The target is a PadR family transcriptional regulator from Halobacteriales.

Target sequence: MPDLTALQRDILFAVAGLDSPNGQEIRRELAETQGRNVLSGHIYITLGQLVDKGLITKRARDGRSNEYSLTDRGDRWLRDRLQWEDAYVSLKRVEGV

Starting binder sequence: MSMSSSDKEELREFARLIRTFARLLRRFERRGGDDEEAAEDLLAQLEKHRARFRKMAKKSKFGRTLLRRSWYYASLARRYLRRLRQ

Structure prediction before any mutation:
Amino acid sequence: MPDLTALQRDILFAVAGLDSPNGQEIRRELAETQGRNVLSGHIYITLGQLVDKGLITKRARDGRSNEYSLTDRGDRWLRDRLQWEDAYVSLKRVEGV
Amino acid sequence: MSMSSSDKEELREFARLIRTFARLLRRFERRGGDDEEAAEDLLAQLEKHRARFRKMAKKSKFGRTLLRRSWYYASLARRYLRRLRQ
């Protein structure tokens, strides 16, 4: 399972969950779910990194923006990550803390 | 950062909901049946509770983990529905 930064991981999940979002839709989702105000430039750099890693694809949506969707490799990364988290997150559950 | 007792209880409820969704999706994959209505119900339930999931994700790292699972399950359900409708 290749390493991703926290931002790369969160964007990858948001791409999966938002169904072919553009960069600003992803940025808005992160702000609404995490209180993370990520600069637009940083979003697009990170999306480019995920494209370069073969985890998402970029395509023109209409004249001014691009949309992003998972590749098969991106889907496998997310599935492997969830399996890894299940082994550790359930052991660190917040019950009683 | 501490959480209130009601926040912890809501997080447990969210976790139970997510585990239920995971079990349903595994049934769909294993059985290979035409569970279109169940997959649509799963997506509707995810959307119905979306604002609540977003709020819990802002309050804790565990809530963010559960939200990420819900994003992936929505993706799987959509893919399953597309295959059924071809």
């Amino acid at each position: 399972m290749p390493d991703l930064t926290a931002l790369q991981r969160d964007i990858l999940f948001a791409v999966a969950g938002l169904d072919s979002p553009n960069g600003q839709e992803i940025r808005r989702e992160l702000a609404e779910t995490q209180g993370r105000n990520v600069l637009s430039g940083h979003i697009y750099i990170t999306l480019g990194q995920l494209v370069d890693k073969g985890l998402i694809t970029k395509r023109a949506r209409d004249g001014r923006s691009n949309e992003y969707s998972l590749t098969d490799r991106g889907d496998r990364w997310l599935r492997d990550r969830l399996q890894w988290e299940d082994a550790y997150v359930s052991l660190k559950r917040v019950e009683g803390v | 950062m501490s959480m209130s007792s009601s926040d912890k209880e809501e997080l447990r409820e969210f976790a139970r909901l997510i585990r239920t969704f995971a079990r349903l999706l595994r049934r769909f994959e294993r059985r290979g049946g035409d569970d279109e209505e169940a997959a649509e119900d799963l997506l509707a339930q995810l959307e119905k509770h979306r604002a609540r999931f977003r709020k819990m994700a802002k309050k804790s790292k565990f809530g963010r983990t559960l939200l990420r699972r819900s994003w992936y399950y929505a993706s799987l359900a959509r893919r399953y529905l597309r295959r059924l409708r071809q």

Every structure and every effect on binding here is a computational prediction, not a measurement.

## Step 1: Positions 58 and 79

Changing the binder's lysine 58 to arginine and arginine 79 to phenylalanine leaves predicted binding about the same. Arg58, in the second helix, still rests against the target's Glu32 and Thr33 but loses lysine's backbone hydrogen bond. Phe79, in the third, gives up a salt bridge to the target's Asp75. We keep the starting design as the running best.

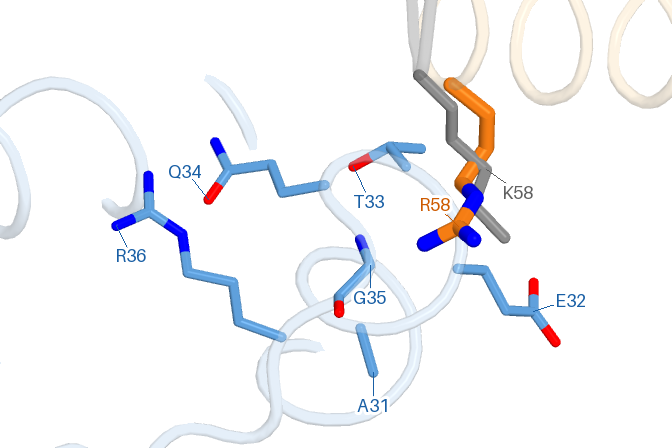
Lysine 58 to arginine near the target's Glu32 and Thr33, with the old side chain gray, the new one orange and target residues blue. Here and below, any dashes link polar atoms that lie close in one sampled model; the text goes by what most predictions agree on, which may be fewer bonds.

## Step 2: Positions 19, 54 and 68

The way I see it, arginine 19 to alanine, arginine 54 to asparagine and arginine 68 to phenylalanine together are a predicted loss. Arg19 has no stable contact, but Arg54 pairs with the target's Glu29 and Glu32, and Arg68 with its Glu85. Losing those salt bridges may matter, though the variant has no reliable placement to inspect.

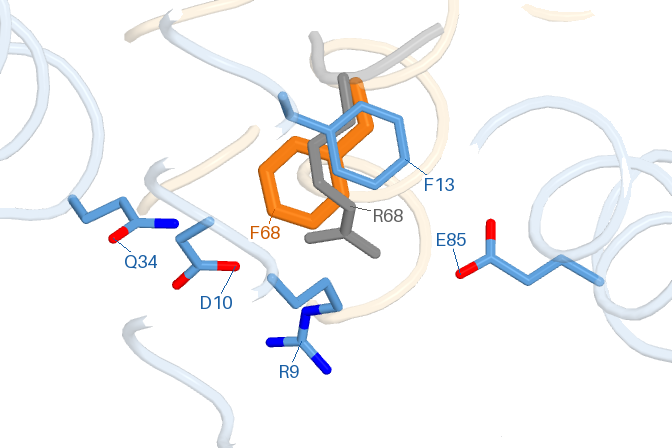
Arginine 68 to phenylalanine, with the target's Arg9, Phe13 and Glu85.

## Step 3: Position 58

With lysine 58 changed to glutamate, the binder is expected to associate less readily than the running best. Lys58 lies against the target's Glu32 and Thr33. The new binding geometry is uncertain, but I suspect repulsion between two neighboring acids.

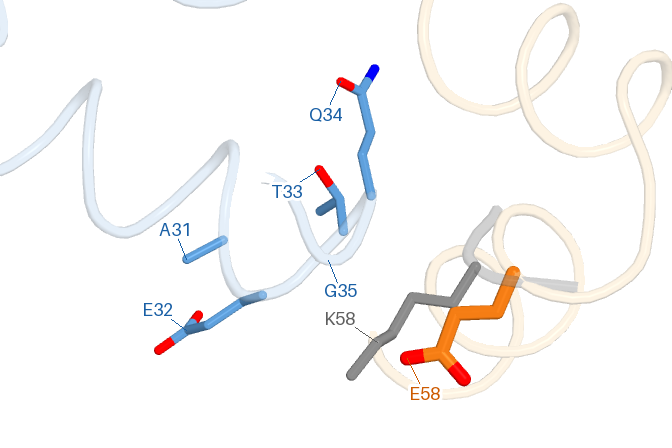
Lysine 58 to glutamate, beside the target's Glu32 and Thr33.

## Step 4: Position 57

Next to the running best, the alanine 57 to leucine variant is predicted to bind worse. Ala57 touches the target's Thr33 from the second helix. Leucine may be too bulky there, although the modelled complex is too uncertain to show a clash.

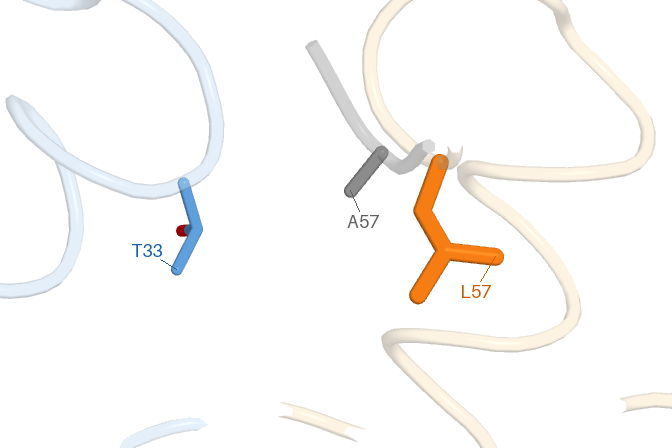
Alanine 57 to leucine, next to the target's Thr33.

## Step 5: Position 67

Leucine 67 to serine makes for a worse binder in the prediction. Leu67 meets that same target Thr33 from the third helix. The variant finds no convincing fit, perhaps because a small, polar serine cannot replace leucine's nonpolar surface.

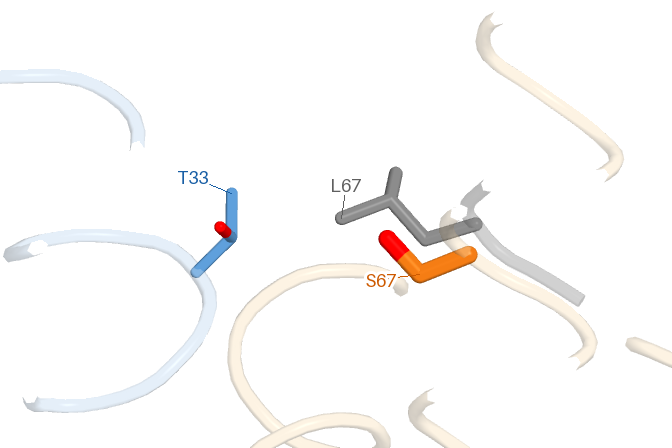
Leucine 67 to serine, with the target's Thr33.

## Step 6: Position 12

I read arginine 12 to lysine as a non-event for computed binding. Arg12, in the first helix, only grazes the target's Glu95, and lysine keeps the charge without a lasting contact. The binder's Leu66 and Arg69 newly touch the target's Leu91, to no clear benefit. The running best stands.

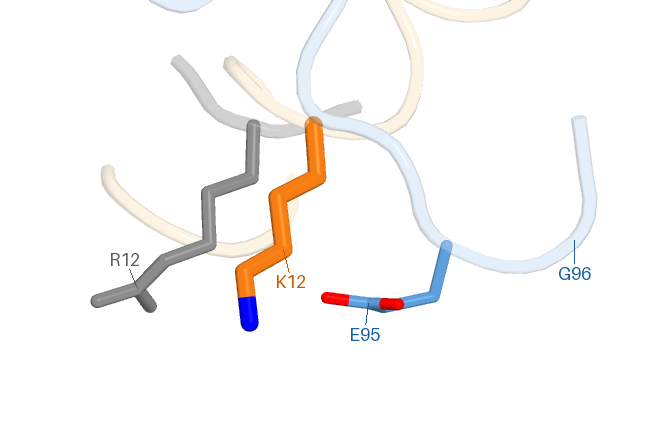
Arginine 12 to lysine, near the target's Glu95 and Gly96.

## Step 7: Position 68

The arginine 68 to proline variant is modelled as associating less readily. Arg68 sits near a like charge, the target's Arg9, but also leans on its Phe13 and pairs with its Glu85. Proline cannot make that salt bridge and tends to disrupt helices, which may be why no dependable complex emerges.

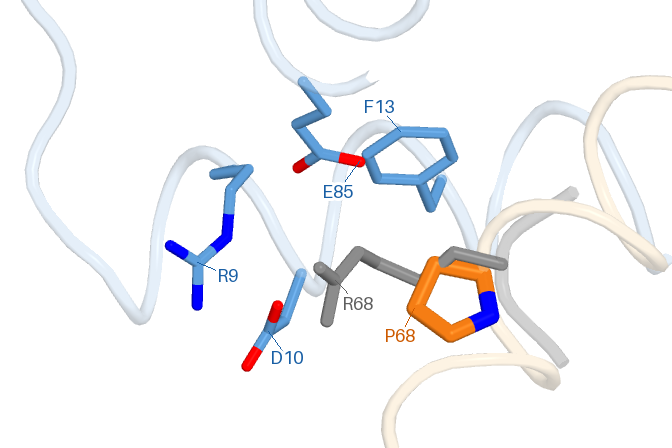
Arginine 68 to proline, with the target's Arg9, Phe13 and Glu85.

## Step 8: Positions 19 and 72

Changing arginine 19 to isoleucine and tyrosine 72 to isoleucine gives weaker predicted binding than the running best, with an unresolved fit. Arg19 has no regular partner, whereas Tyr72 hydrogen bonds to the target's Asp75 and nestles against its Leu78, Arg79 and Leu82. I suspect the lost tyrosine, but this pair cannot establish that.

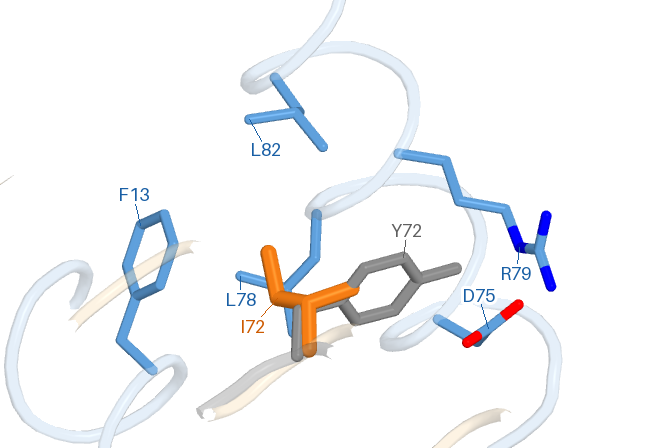
Tyrosine 72 to isoleucine, among the target's Asp75, Leu78, Arg79 and Leu82.

## Step 9: Positions 69, 75 and 79

Arginine 69 to alanine, serine 75 to lysine and arginine 79 to methionine make for a worse predicted binder. The two arginines form salt bridges to the target's Asp86 and Asp75, respectively, and Ser75 touches its Ala16. Lost charge pairs or crowding by lysine could be responsible, but the variant cannot be placed with confidence.

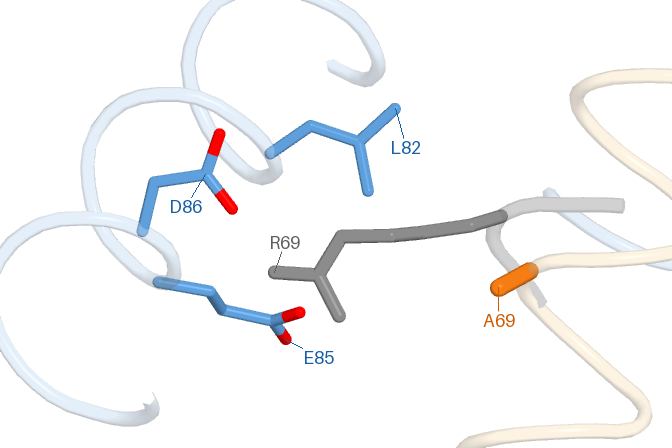
Arginine 69 to alanine, laid onto the earlier design's pose near the target's Leu82 and Asp86.

## Step 10: Positions 49, 65 and 68

As I see it, histidine 49 to asparagine, threonine 65 to histidine and arginine 68 to asparagine are a predicted gain. Position 49 stays out of contact. Where Thr65 only brushes the target's Glu85, His65 hydrogen bonds to Glu85 and Asp86 and rests on Val89. Asn68 gives up the salt bridge but keeps touching the target's Phe13, with no positive charge beside its Arg9. Either effect could help, and all three changes enter the running best.

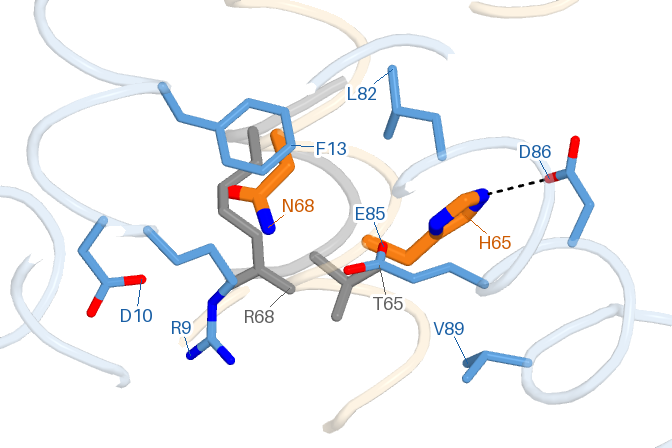
Arginine 68 to asparagine and threonine 65 to histidine, with the target's Arg9, Phe13, Glu85 and Asp86.

## Step 11: Position 54

With arginine 54 changed to glutamine, the binder is expected to associate about as readily as the running best. A salt bridge to the target's Glu29 gives way to a hydrogen bond with its Glu32. The binder's Arg50 now pairs with that Glu29, which may compensate. We keep Arg54.

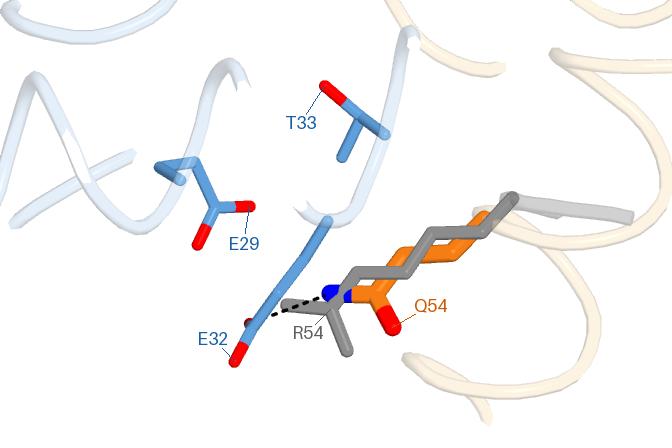
Arginine 54 to glutamine, beside the target's Glu29, Glu32 and Thr33.

## Step 12: Positions 65 and 72

The variant with histidine 65 to isoleucine and tyrosine 72 to asparagine is predicted to bind far worse, with no trustworthy placement. Isoleucine cannot make histidine's hydrogen bonds to the target's Glu85 and Asp86. Asparagine lacks the ring that covers the target's Leu78 and Leu82. Both losses plausibly contribute.

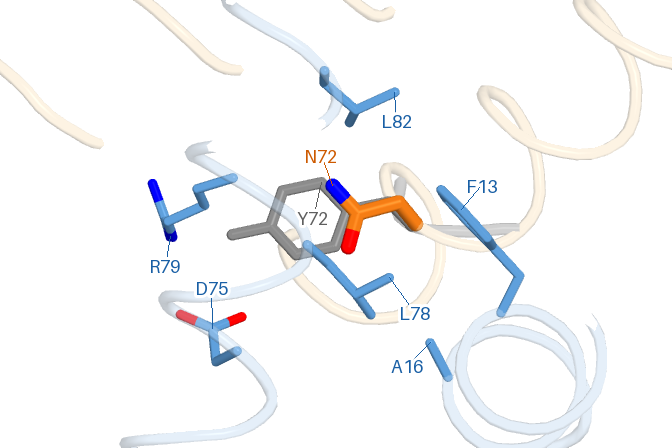
Tyrosine 72 to asparagine, with the target's Asp75, Leu78, Arg79 and Leu82.

## Step 13: Positions 64, 65 and 80

Arginine 64 to phenylalanine, histidine 65 to serine and tyrosine 80 to leucine make for a far worse binder in the computation. Phenylalanine cannot replace Arg64's salt bridge to the target's Asp10, and serine may be too short for histidine's partners. Tyr80 has no stable target contact. With the fit unresolved, I cannot divide the blame.

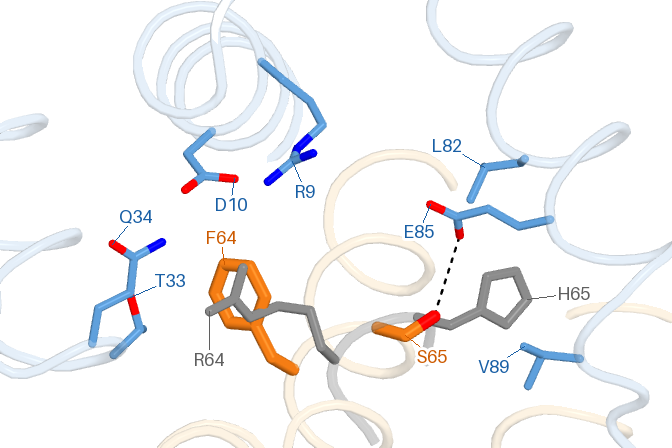
Arginine 64 to phenylalanine and histidine 65 to serine, near the target's Asp10, Gln34 and Glu85.

## Step 14: Position 68

To my eye, asparagine 68 to threonine is a large predicted loss. Asn68 touches only the target's Phe13, and the variant has no reliable arrangement, so the contacts don't explain the size of the drop. Threonine's branching near the backbone may suit this helical position poorly.

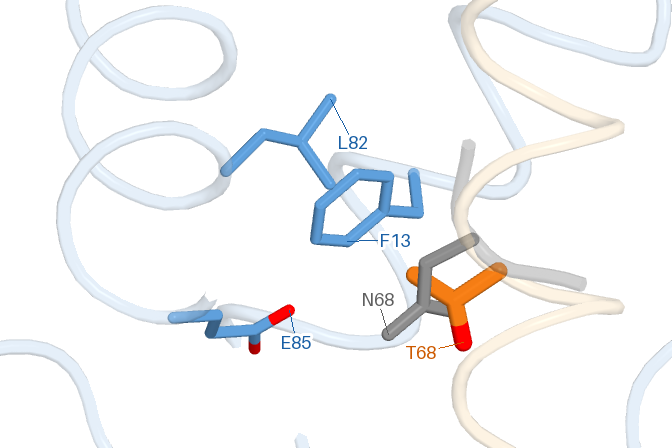
Asparagine 68 to threonine, with the target's Phe13, Leu82 and Glu85.

## Step 15: Position 58

The lysine 58 to arginine variant is predicted to associate more readily than the running best. Arginine keeps the contact with the target's Thr33 and adds a hydrogen bond to the backbone of its Glu32, probably helped by its longer reach. In step 1 this change has a companion and a different background, either of which could mask a benefit. We carry Arg58 forward.

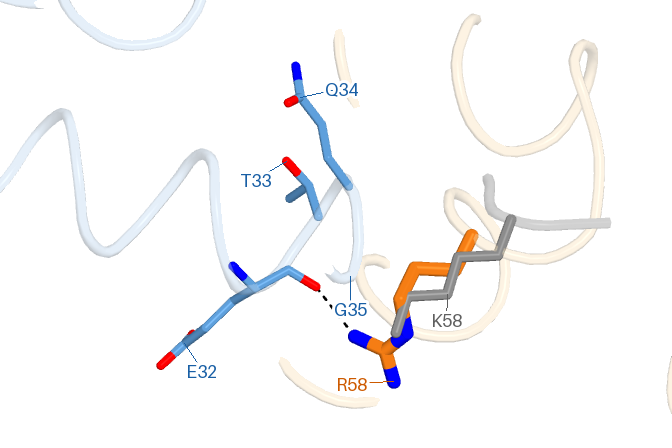
Lysine 58 to arginine, beside the target's Glu32, Thr33 and Gln34.

## Step 16: Position 72

Next to the running best, tyrosine 72 to valine gives weaker modelled binding. Valine still touches the target's Leu78 and Leu82 and adds Phe13, but loses Arg79 and the hydrogen bond to Asp75. The binder's His65 also loses its bond to the target's Asp86. Despite a few new contacts elsewhere, tyrosine's reach and hydroxyl seem to matter.

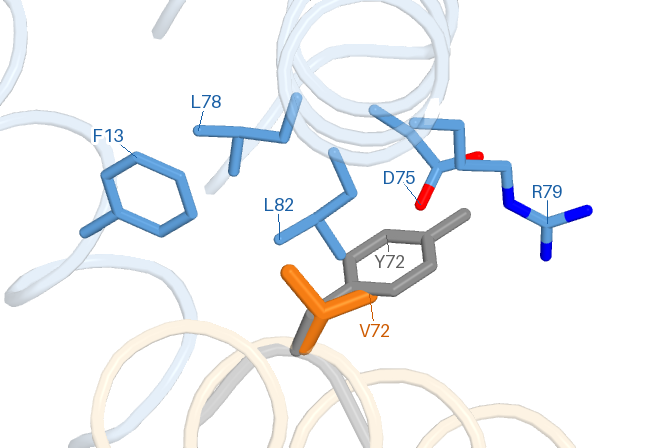
Tyrosine 72 to valine, among the target's Phe13, Asp75, Leu78 and Leu82.

## Step 17: Positions 22 and 62

Alanine 22 to glycine and phenylalanine 62 to glutamate make for a better predicted binder. Position 22, in the first helix, has no stable contact before or after. Phe62 touches the target's Val89, Ser90, Leu91 and Val94, while Glu62 keeps only Val89. The binder's Arg69 gains a hydrogen bond to the backbone of the target's Leu82, but the contacts don't clearly explain the improvement. Both changes join the running best.

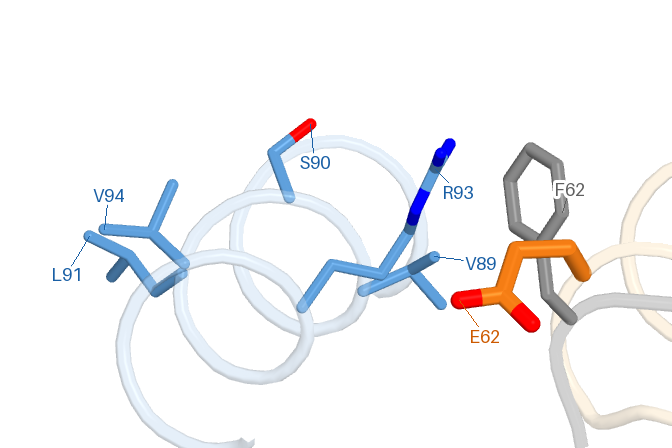
Phenylalanine 62 to glutamate, near the target's Val89, Leu91 and Val94.

## Step 18: Position 71

I take tryptophan 71 to tyrosine as a gain for predicted binding. The smaller ring loses the target's Ala14 but holds its Phe13, Gly17 and Glu29, and adds hydrogen bonds to Glu29 and Thr33. The binder's Asn68 also bonds to the target's Glu85. A ring with a polar tip apparently suits this partly polar patch, and Tyr71 goes into the running best.

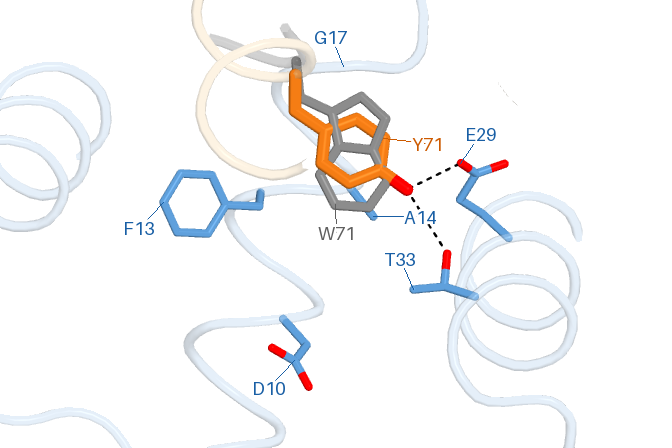
Tryptophan 71 to tyrosine, with the target's Phe13, Gly17, Glu29 and Thr33.

## Step 19: Positions 11, 65 and 71

With leucine 11 to arginine, histidine 65 to asparagine and tyrosine 71 to glycine, the binder is expected to associate far less readily. Position 11 still touches the target's Val94. But Asn65 merely skims the target's Glu85, and Gly71 its Ala16 and Gly17. The hydrogen bonds from both positions vanish, probably outweighing the few contacts gained elsewhere.

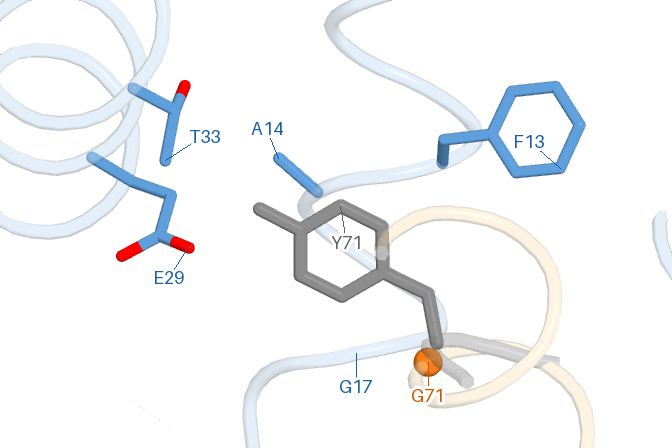
Tyrosine 71 to glycine, with the target's Phe13, Gly17, Glu29 and Thr33.

## What this target wants

The overall best comes from step 18 and is predicted to bind far better than the start. It carries Gly22, Asn49, Arg58, Glu62, His65, Asn68 and Tyr71.

Final binder sequence: MSMSSSDKEELREFARLIRTFGRLLRRFERRGGDDEEAAEDLLAQLEKNRARFRKMARKSKEGRHLLNRSYYYASLARRYLRRLRQ

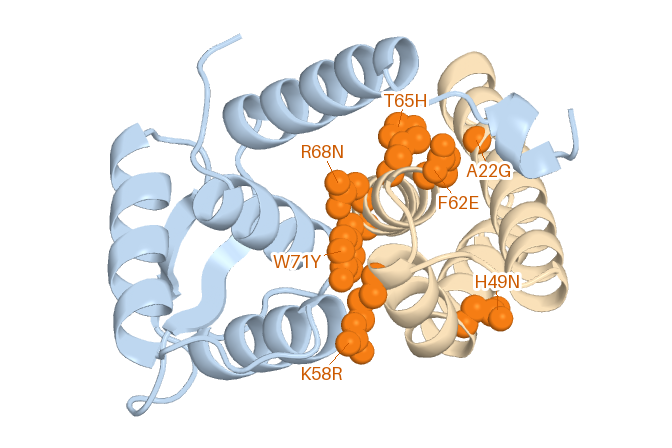
The final complex, with the target pale blue, the binder pale orange and side chains that differ from the start as orange spheres.

The binder's third helix carries most of the interface, and there the predictions favor rings that also hydrogen bond. Tyr71 spans the target's Phe13, Glu29 and Thr33, and Tyr72 covers its Leu78 and Leu82 while reaching Asp75. His65 engages the target's Glu85 and Asp86, though it is never tested alone. Beside it, the favored design has a compact, polar Asn68.

Around this core, the binder's arginines 54, 64, 69 and 79 meet the target's Glu29, Asp10, Asp86 and Asp75, respectively, although glutamine does about as well at 54. Around the target's Thr33, the predictions favor arginine at binder position 58, a small residue at 57 and a nonpolar one at 67. They argue against glutamate at 58, leucine at 57, serine at 67, proline or threonine at 68, and trading Tyr72 for a smaller side chain.